User: The target is a transcriptional regulator: MKELTKAEEQVMQILWQLGQGFVKDILDQLPEPKPAYNTVSTIVRILEKKGFVGYKAYGKTHEYYPLIARDDYRHFYLKNFMAGYFGGSLKRLVSFFAKEENMDLKELEEMLKHVKEDLNNPEDE

The starting minibinder, my first reference, is: LLERILRIYTARLPPREDEDEDDADYEPYVALVREDGKWYLYVWFQDANGNVVGEERFPLPYVLQ

Predicted complex (target, then binder):
């Protein structure tokens, strides 16, 4: 799966929310200040080239739809996020919050215990 | 029952060294959140205007996989 820029991902999130849409429908969902129509059109064409979206032609306009399921992308996103910011390590993630003094170390230890227990109890899945 | 979130720990992350230059204006954020007795990892980005982009929530046991 190819990586997306944040702008490309933002468009994909809108398409997953809409199910399908024209460039105008995507543009209407973007926050202010909105990009130009042609900017969104270019992003959608990049997403098509990356294999993320397909389209159905309606005269001169295209109705776009996702080819990649949101859940499949979410798995990829998480893996890349953890690799990029935490070296792929939950331990580094937890240590980051402990160092920032945003979280009591005892609570972090209890959190990890509960998470480990959830992983070791497969009959409840 | 009116309050479903017990704890929120939010932090801004430093930029990635391998960040695409098209993404230079997006700031990464992460949070550990306890909701309904379960722990979640929230991840998102903010653009230069403060708009949230790419927000995702993962059950914390899932992050271990």

Advisor: All structures and outcomes here are model predictions, untested by experiment.

User: Do the binder edits K38->R, F45->D, G54->S and Y62->E sacrifice binding strength?

Advisor: No, predicted strength improves, and this design becomes the reference. Position 45 trades packing against target Y77, F81 and Y85 for a salt bridge with K6, while binder S54 meets target E9. Charge pairing may help, but no edit is isolated.

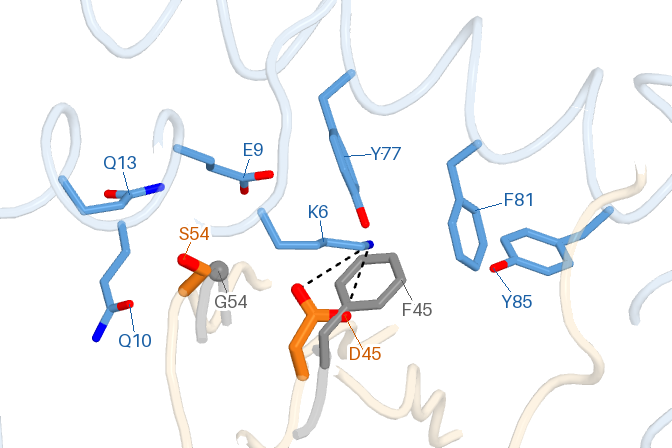
F45->D and G54->S (old gray, new orange) near target K6, E9 and Y77 (blue). Throughout, dashed lines are the polar contacts of just the one model drawn; the discussion ignores those that don't recur across predictions.

User: Is Y40->F with V63->A an upgrade?

Advisor: No, more of a predicted sidegrade, so the reference stays. Position 40 has no stable contact either way, and the smaller A63 still reaches target L78 and M82.

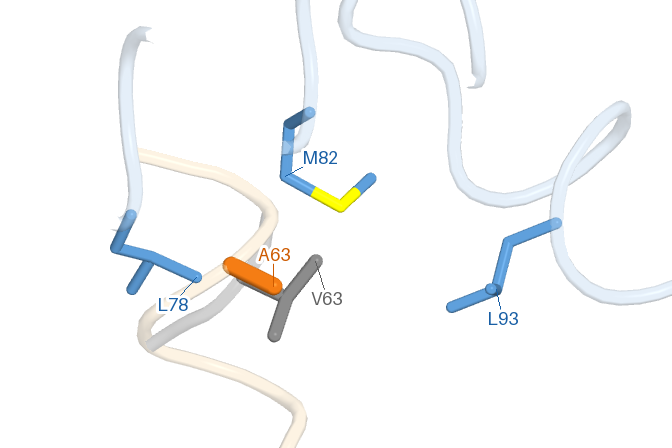
V63->A beside target L78 and M82.

User: Up, down, or flat: how do A11->V and L41->Y affect binding?

Advisor: Sharply down, in the prediction. Binder A11 and L41 originally touch target F96 and L93, respectively. Larger side chains might crowd these hydrophobic contacts, but no reliable pose emerges to show it.

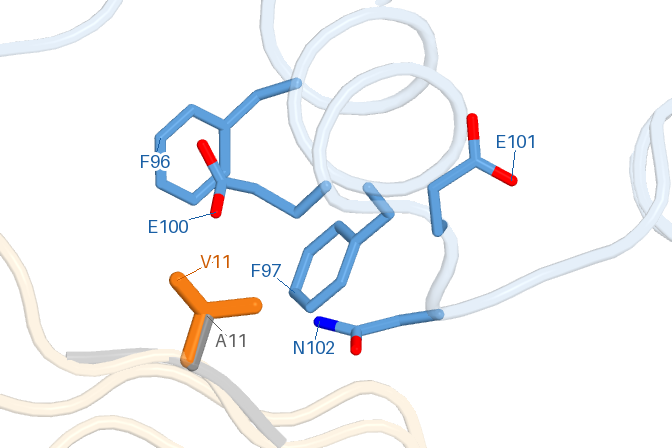
A11->V near target F96 and F97.

User: What would you expect R38->K, V43->I, D45->F and F58->Y to do to binding strength?

Advisor: Probably weaken it. Binder I43 keeps valine's partners, Y58 exchanges target Y77 packing for a hydrogen bond to R74's backbone, and binder F45 regains aromatic contacts. Losing the salt bridge to target K6 may outweigh those gains.

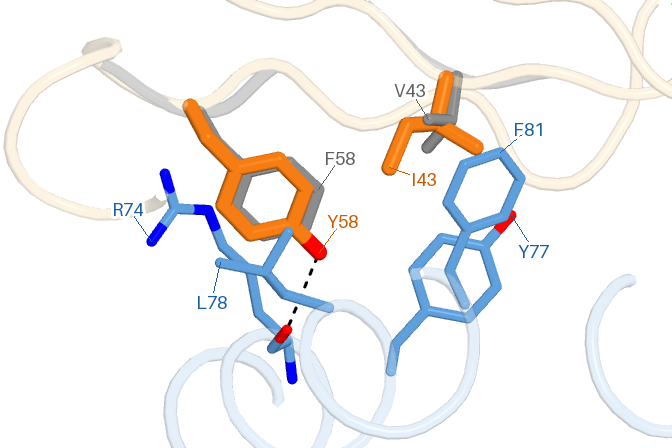
F58->Y and V43->I among target R74, Y77, L78 and F81.

User: I need a binder at least as good as the reference. Does L13->I with N51->H clear that bar?

Advisor: No, it is predicted to fall short. Isoleucine, branching nearer the backbone, keeps target F81 and Y85 but misses F86 and F96. Histidine loses a hydrogen bond to the target's E32 backbone. Either loss could matter.

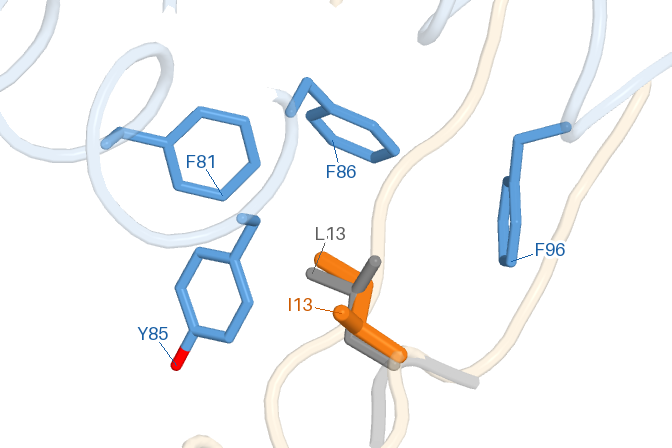
L13->I among target F81, Y85, F86 and F96.

User: Do Y9->F, L41->A and E55->D reduce affinity?

Advisor: Yes, predicted affinity drops steeply. Phenylalanine lacks the hydroxyl for hydrogen bonding to target E107, and alanine shortens the side chain touching target L93. Binder E55 has little contact to lose. Without a trustworthy pose, the cause remains uncertain.

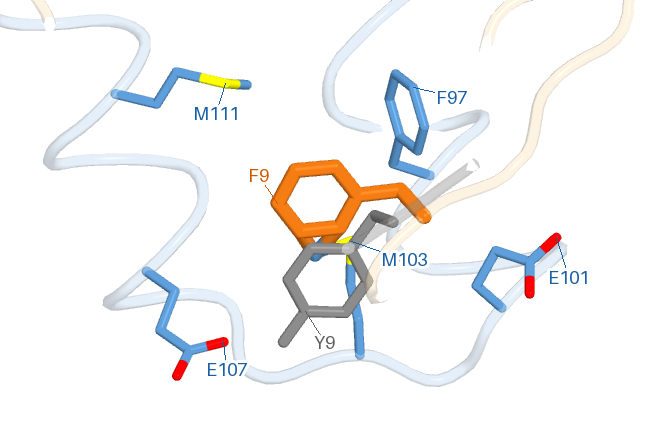
Y9->F near target F97, M103 and E107.

User: Do N49->F, S54->A and L60->K sacrifice binding strength?

Advisor: Yes, a great deal of predicted strength. Positions 49 and 54 keep their partners, but 60 abandons target M111 and V115 for a salt bridge with D71. That hydrophobic patch probably suits a charge poorly.

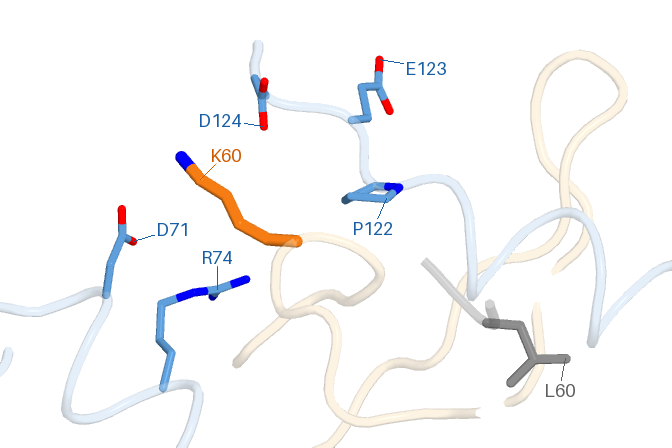
L60->K near target D71 and R74, with the old binder overlaid on the new pose.

User: Is L60->E with E62->K an upgrade?

Advisor: No, a large predicted downgrade. Binder E60 also leaves the hydrophobic patch, pairing with target R74, and position 62 loses its hydrogen bond to target H75. Both charges at 60 accompany steep losses, suggesting leucine's packing matters.

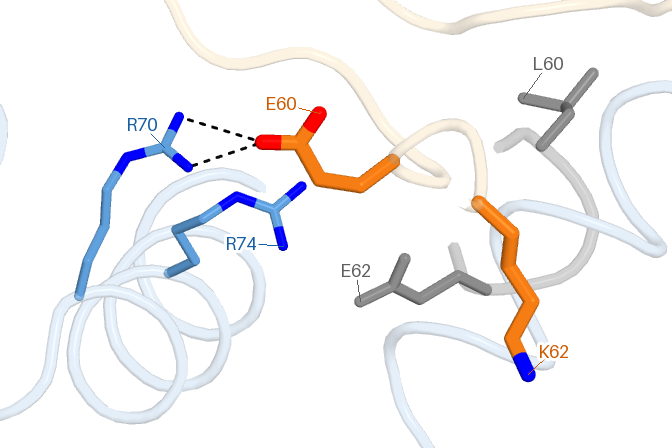
L60->E and E62->K with target R70 and R74, the old binder overlaid on the new pose.

User: Up, down, or flat for E17->P, V53->A, E56->H and P61->S?

Advisor: Flat, as modelled, so the reference stands. Position 56 swaps salt bridges with target R70 and R74 for a hydrogen bond to E9 and packing against Y77, perhaps an even trade. Positions 53 and 61 lose some packing, and 17 stays unengaged.

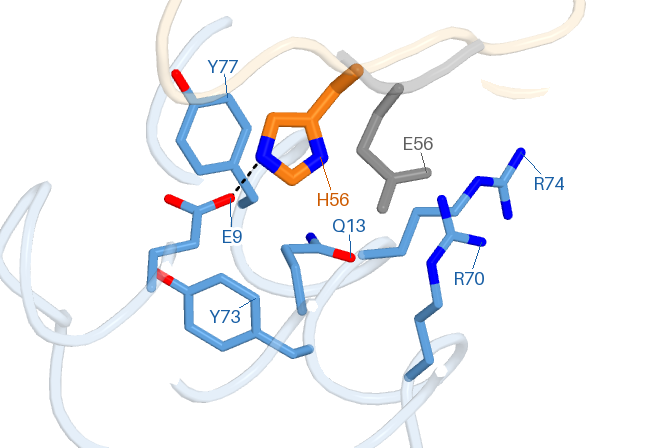
E56->H among target E9, R70, R74 and Y77.

User: What should Y26->H, P28->R and D45->G do to binding, if anything?

Advisor: They are expected to weaken it greatly. Histidine still touches target K6, but glycine removes the salt bridge to it. Arginine replaces proline's packing against target Y85 and, despite bonding to Y77, brings a probably repulsive positive charge near K6.

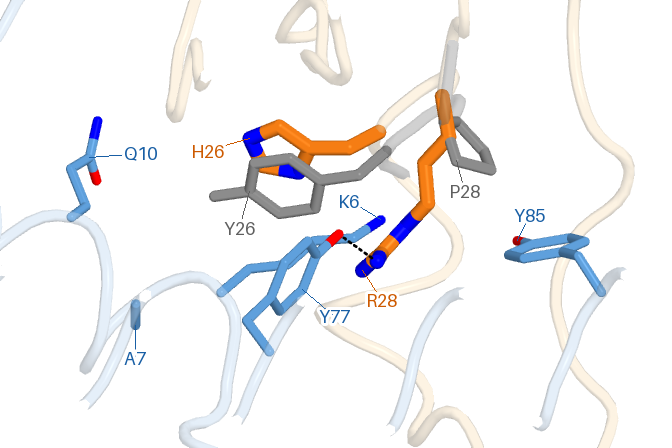
Y26->H and P28->R near target K6, Y77 and Y85.

User: Does a design with R34->K, N49->R and E56->H at least equal the reference?

Advisor: Yes, it matches it in the prediction, without replacing it. Lysine trades target H114 for a salt bridge with E110, arginine keeps target P33, and histidine again finds target E9 and Y77.

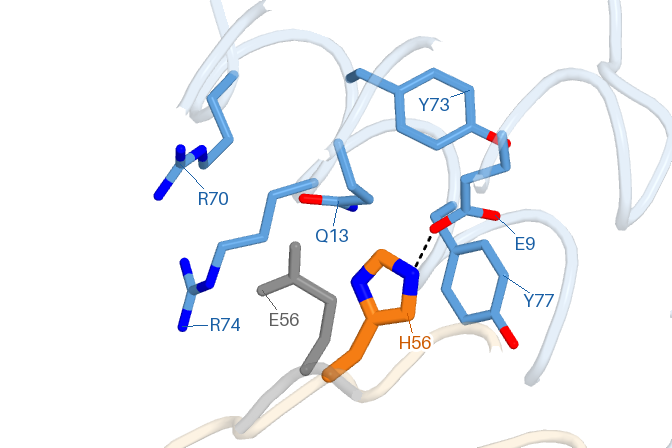
E56->H beside target E9, Y73 and Y77.

User: Do D20->S and R34->E reduce affinity?

Advisor: No, computed affinity seems steady, and the reference stays. Their respective contacts with target T5 and H114 vanish, suggesting both are dispensable.

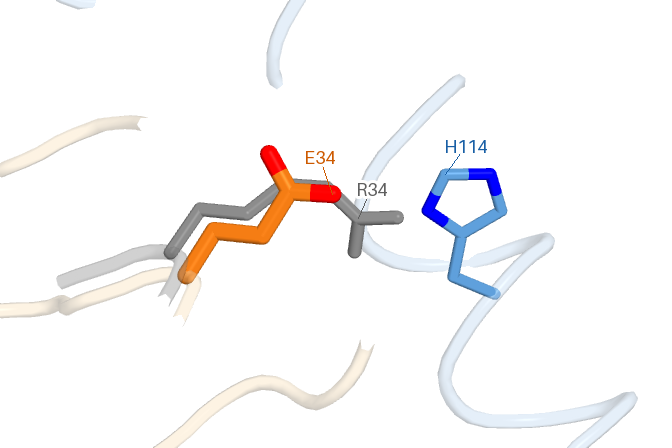
R34->E beside target H114.

User: Do R38->K, S54->G and E62->Y sacrifice binding strength?

Advisor: Yes, predicted strength falls. Lysine remains peripheral, glycine only grazes target E9, and tyrosine keeps the hydrogen bond to target H75 while adding packing. Binder D45 is still present, so the first design's other edits apparently contribute as a group.

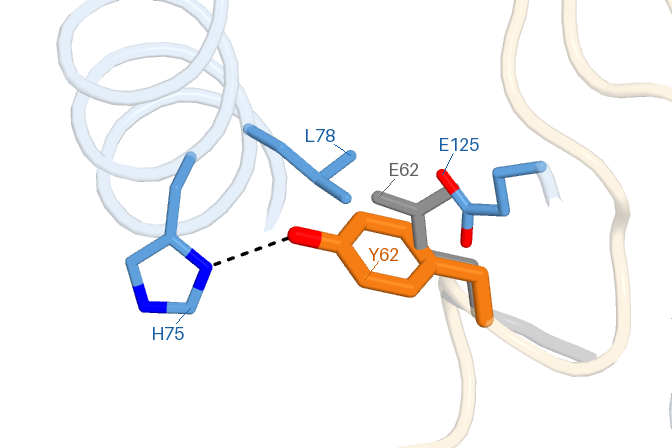
E62->Y near target H75, L78 and E125.

User: Is A11->V with E56->R an upgrade?

Advisor: Yes, a predicted upgrade, and the new reference. Valine extends packing from target F96 to F97, E100 and E101. Arginine leaves target R70 and R74 for a salt bridge with E9 and a hydrogen bond to Y77. Either edit could help. Since valine fits here, L41->Y looks the likelier problem in their earlier pairing.

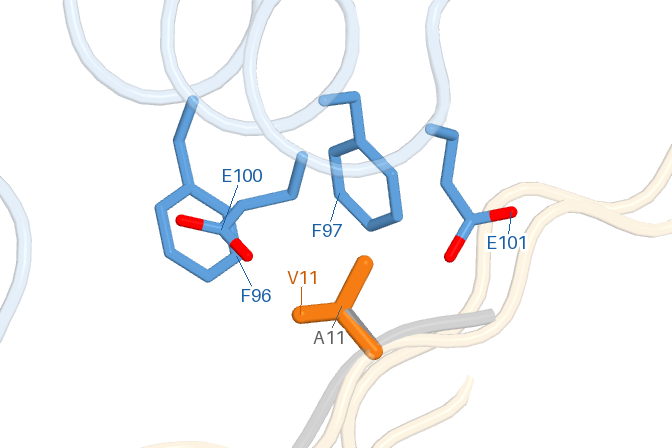
A11->V among target F96, F97, E100 and E101.

User: Up, down, or flat: how do T10->I, V30->A and Y40->R affect binding?

Advisor: Up, by prediction, making this the reference. Position 40, previously unengaged, forms a salt bridge with target E123, a plausible contributor. Isoleucine makes only glancing contact, and alanine keeps target F97 while losing F81.

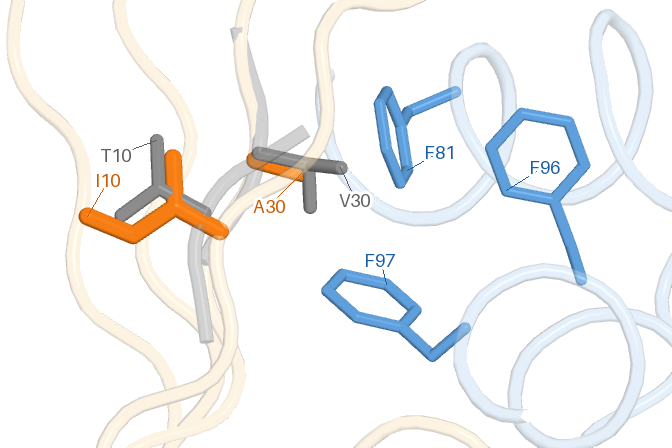
V30->A and T10->I near target F81, F96 and F97.

User: What would you expect from I10->T, D23->Y and V63->A?

Advisor: Much weaker predicted binding. Position 23 loses its hydrogen bond to the target's K6 backbone and most packing there, while alanine keeps target M82 but loses L78 and L90. Earlier designs tolerate binder T10 and A63, which points toward D23->Y, although alanine gives up more packing here.

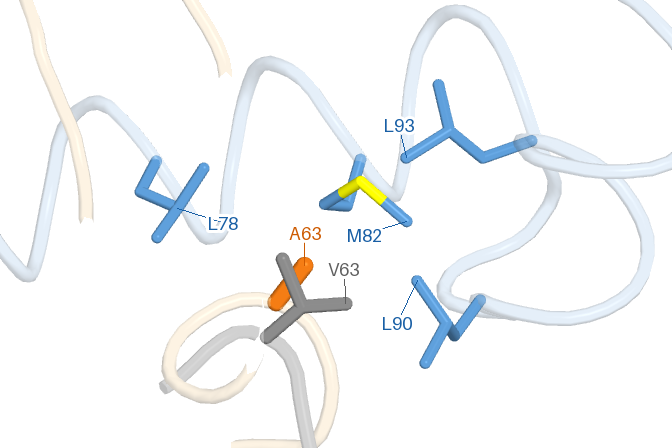
V63->A among target L78, M82 and L90.

User: Which design is best overall, and what does this target want?

Advisor: The current reference, predicted to bind far better than the start, with a confidently modelled interface. It carries T10->I, A11->V, V30->A, K38->R, Y40->R, F45->D, G54->S, E56->R and Y62->E: LLERILRIYIVRLPPREDEDEDDADYEPYAALVREDGRWRLYVWDQDANGNVVSERRFPLPEVLQ

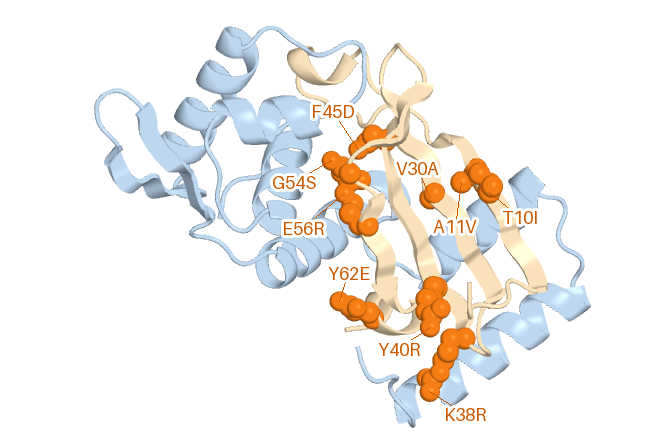
The final complex, with the target pale blue, the binder pale orange and changed side chains as orange spheres.

The predictions favor a hydrophobic center, though grouped edits leave individual contributions uncertain. Binder Y9, V11 and L13 cover the target's aromatic F81, Y85, F96 and F97. Binder L60 meets target M111 and V115, and binder V63 meets target L78, M82 and L90.

Around that center, they favor complementary charges: binder D45, R56, E62 and R40 pair with target K6, E9, R74 and E123, respectively, while binder D23 hydrogen bonds to the target's backbone. Binder positions 20 and 34 look tolerant of change.

On the binder, they argue against a charge at 60, a positive charge facing target K6 and, more tentatively, isoleucine at 13, a bulky aromatic at 23, or anything much larger or smaller than leucine at 41.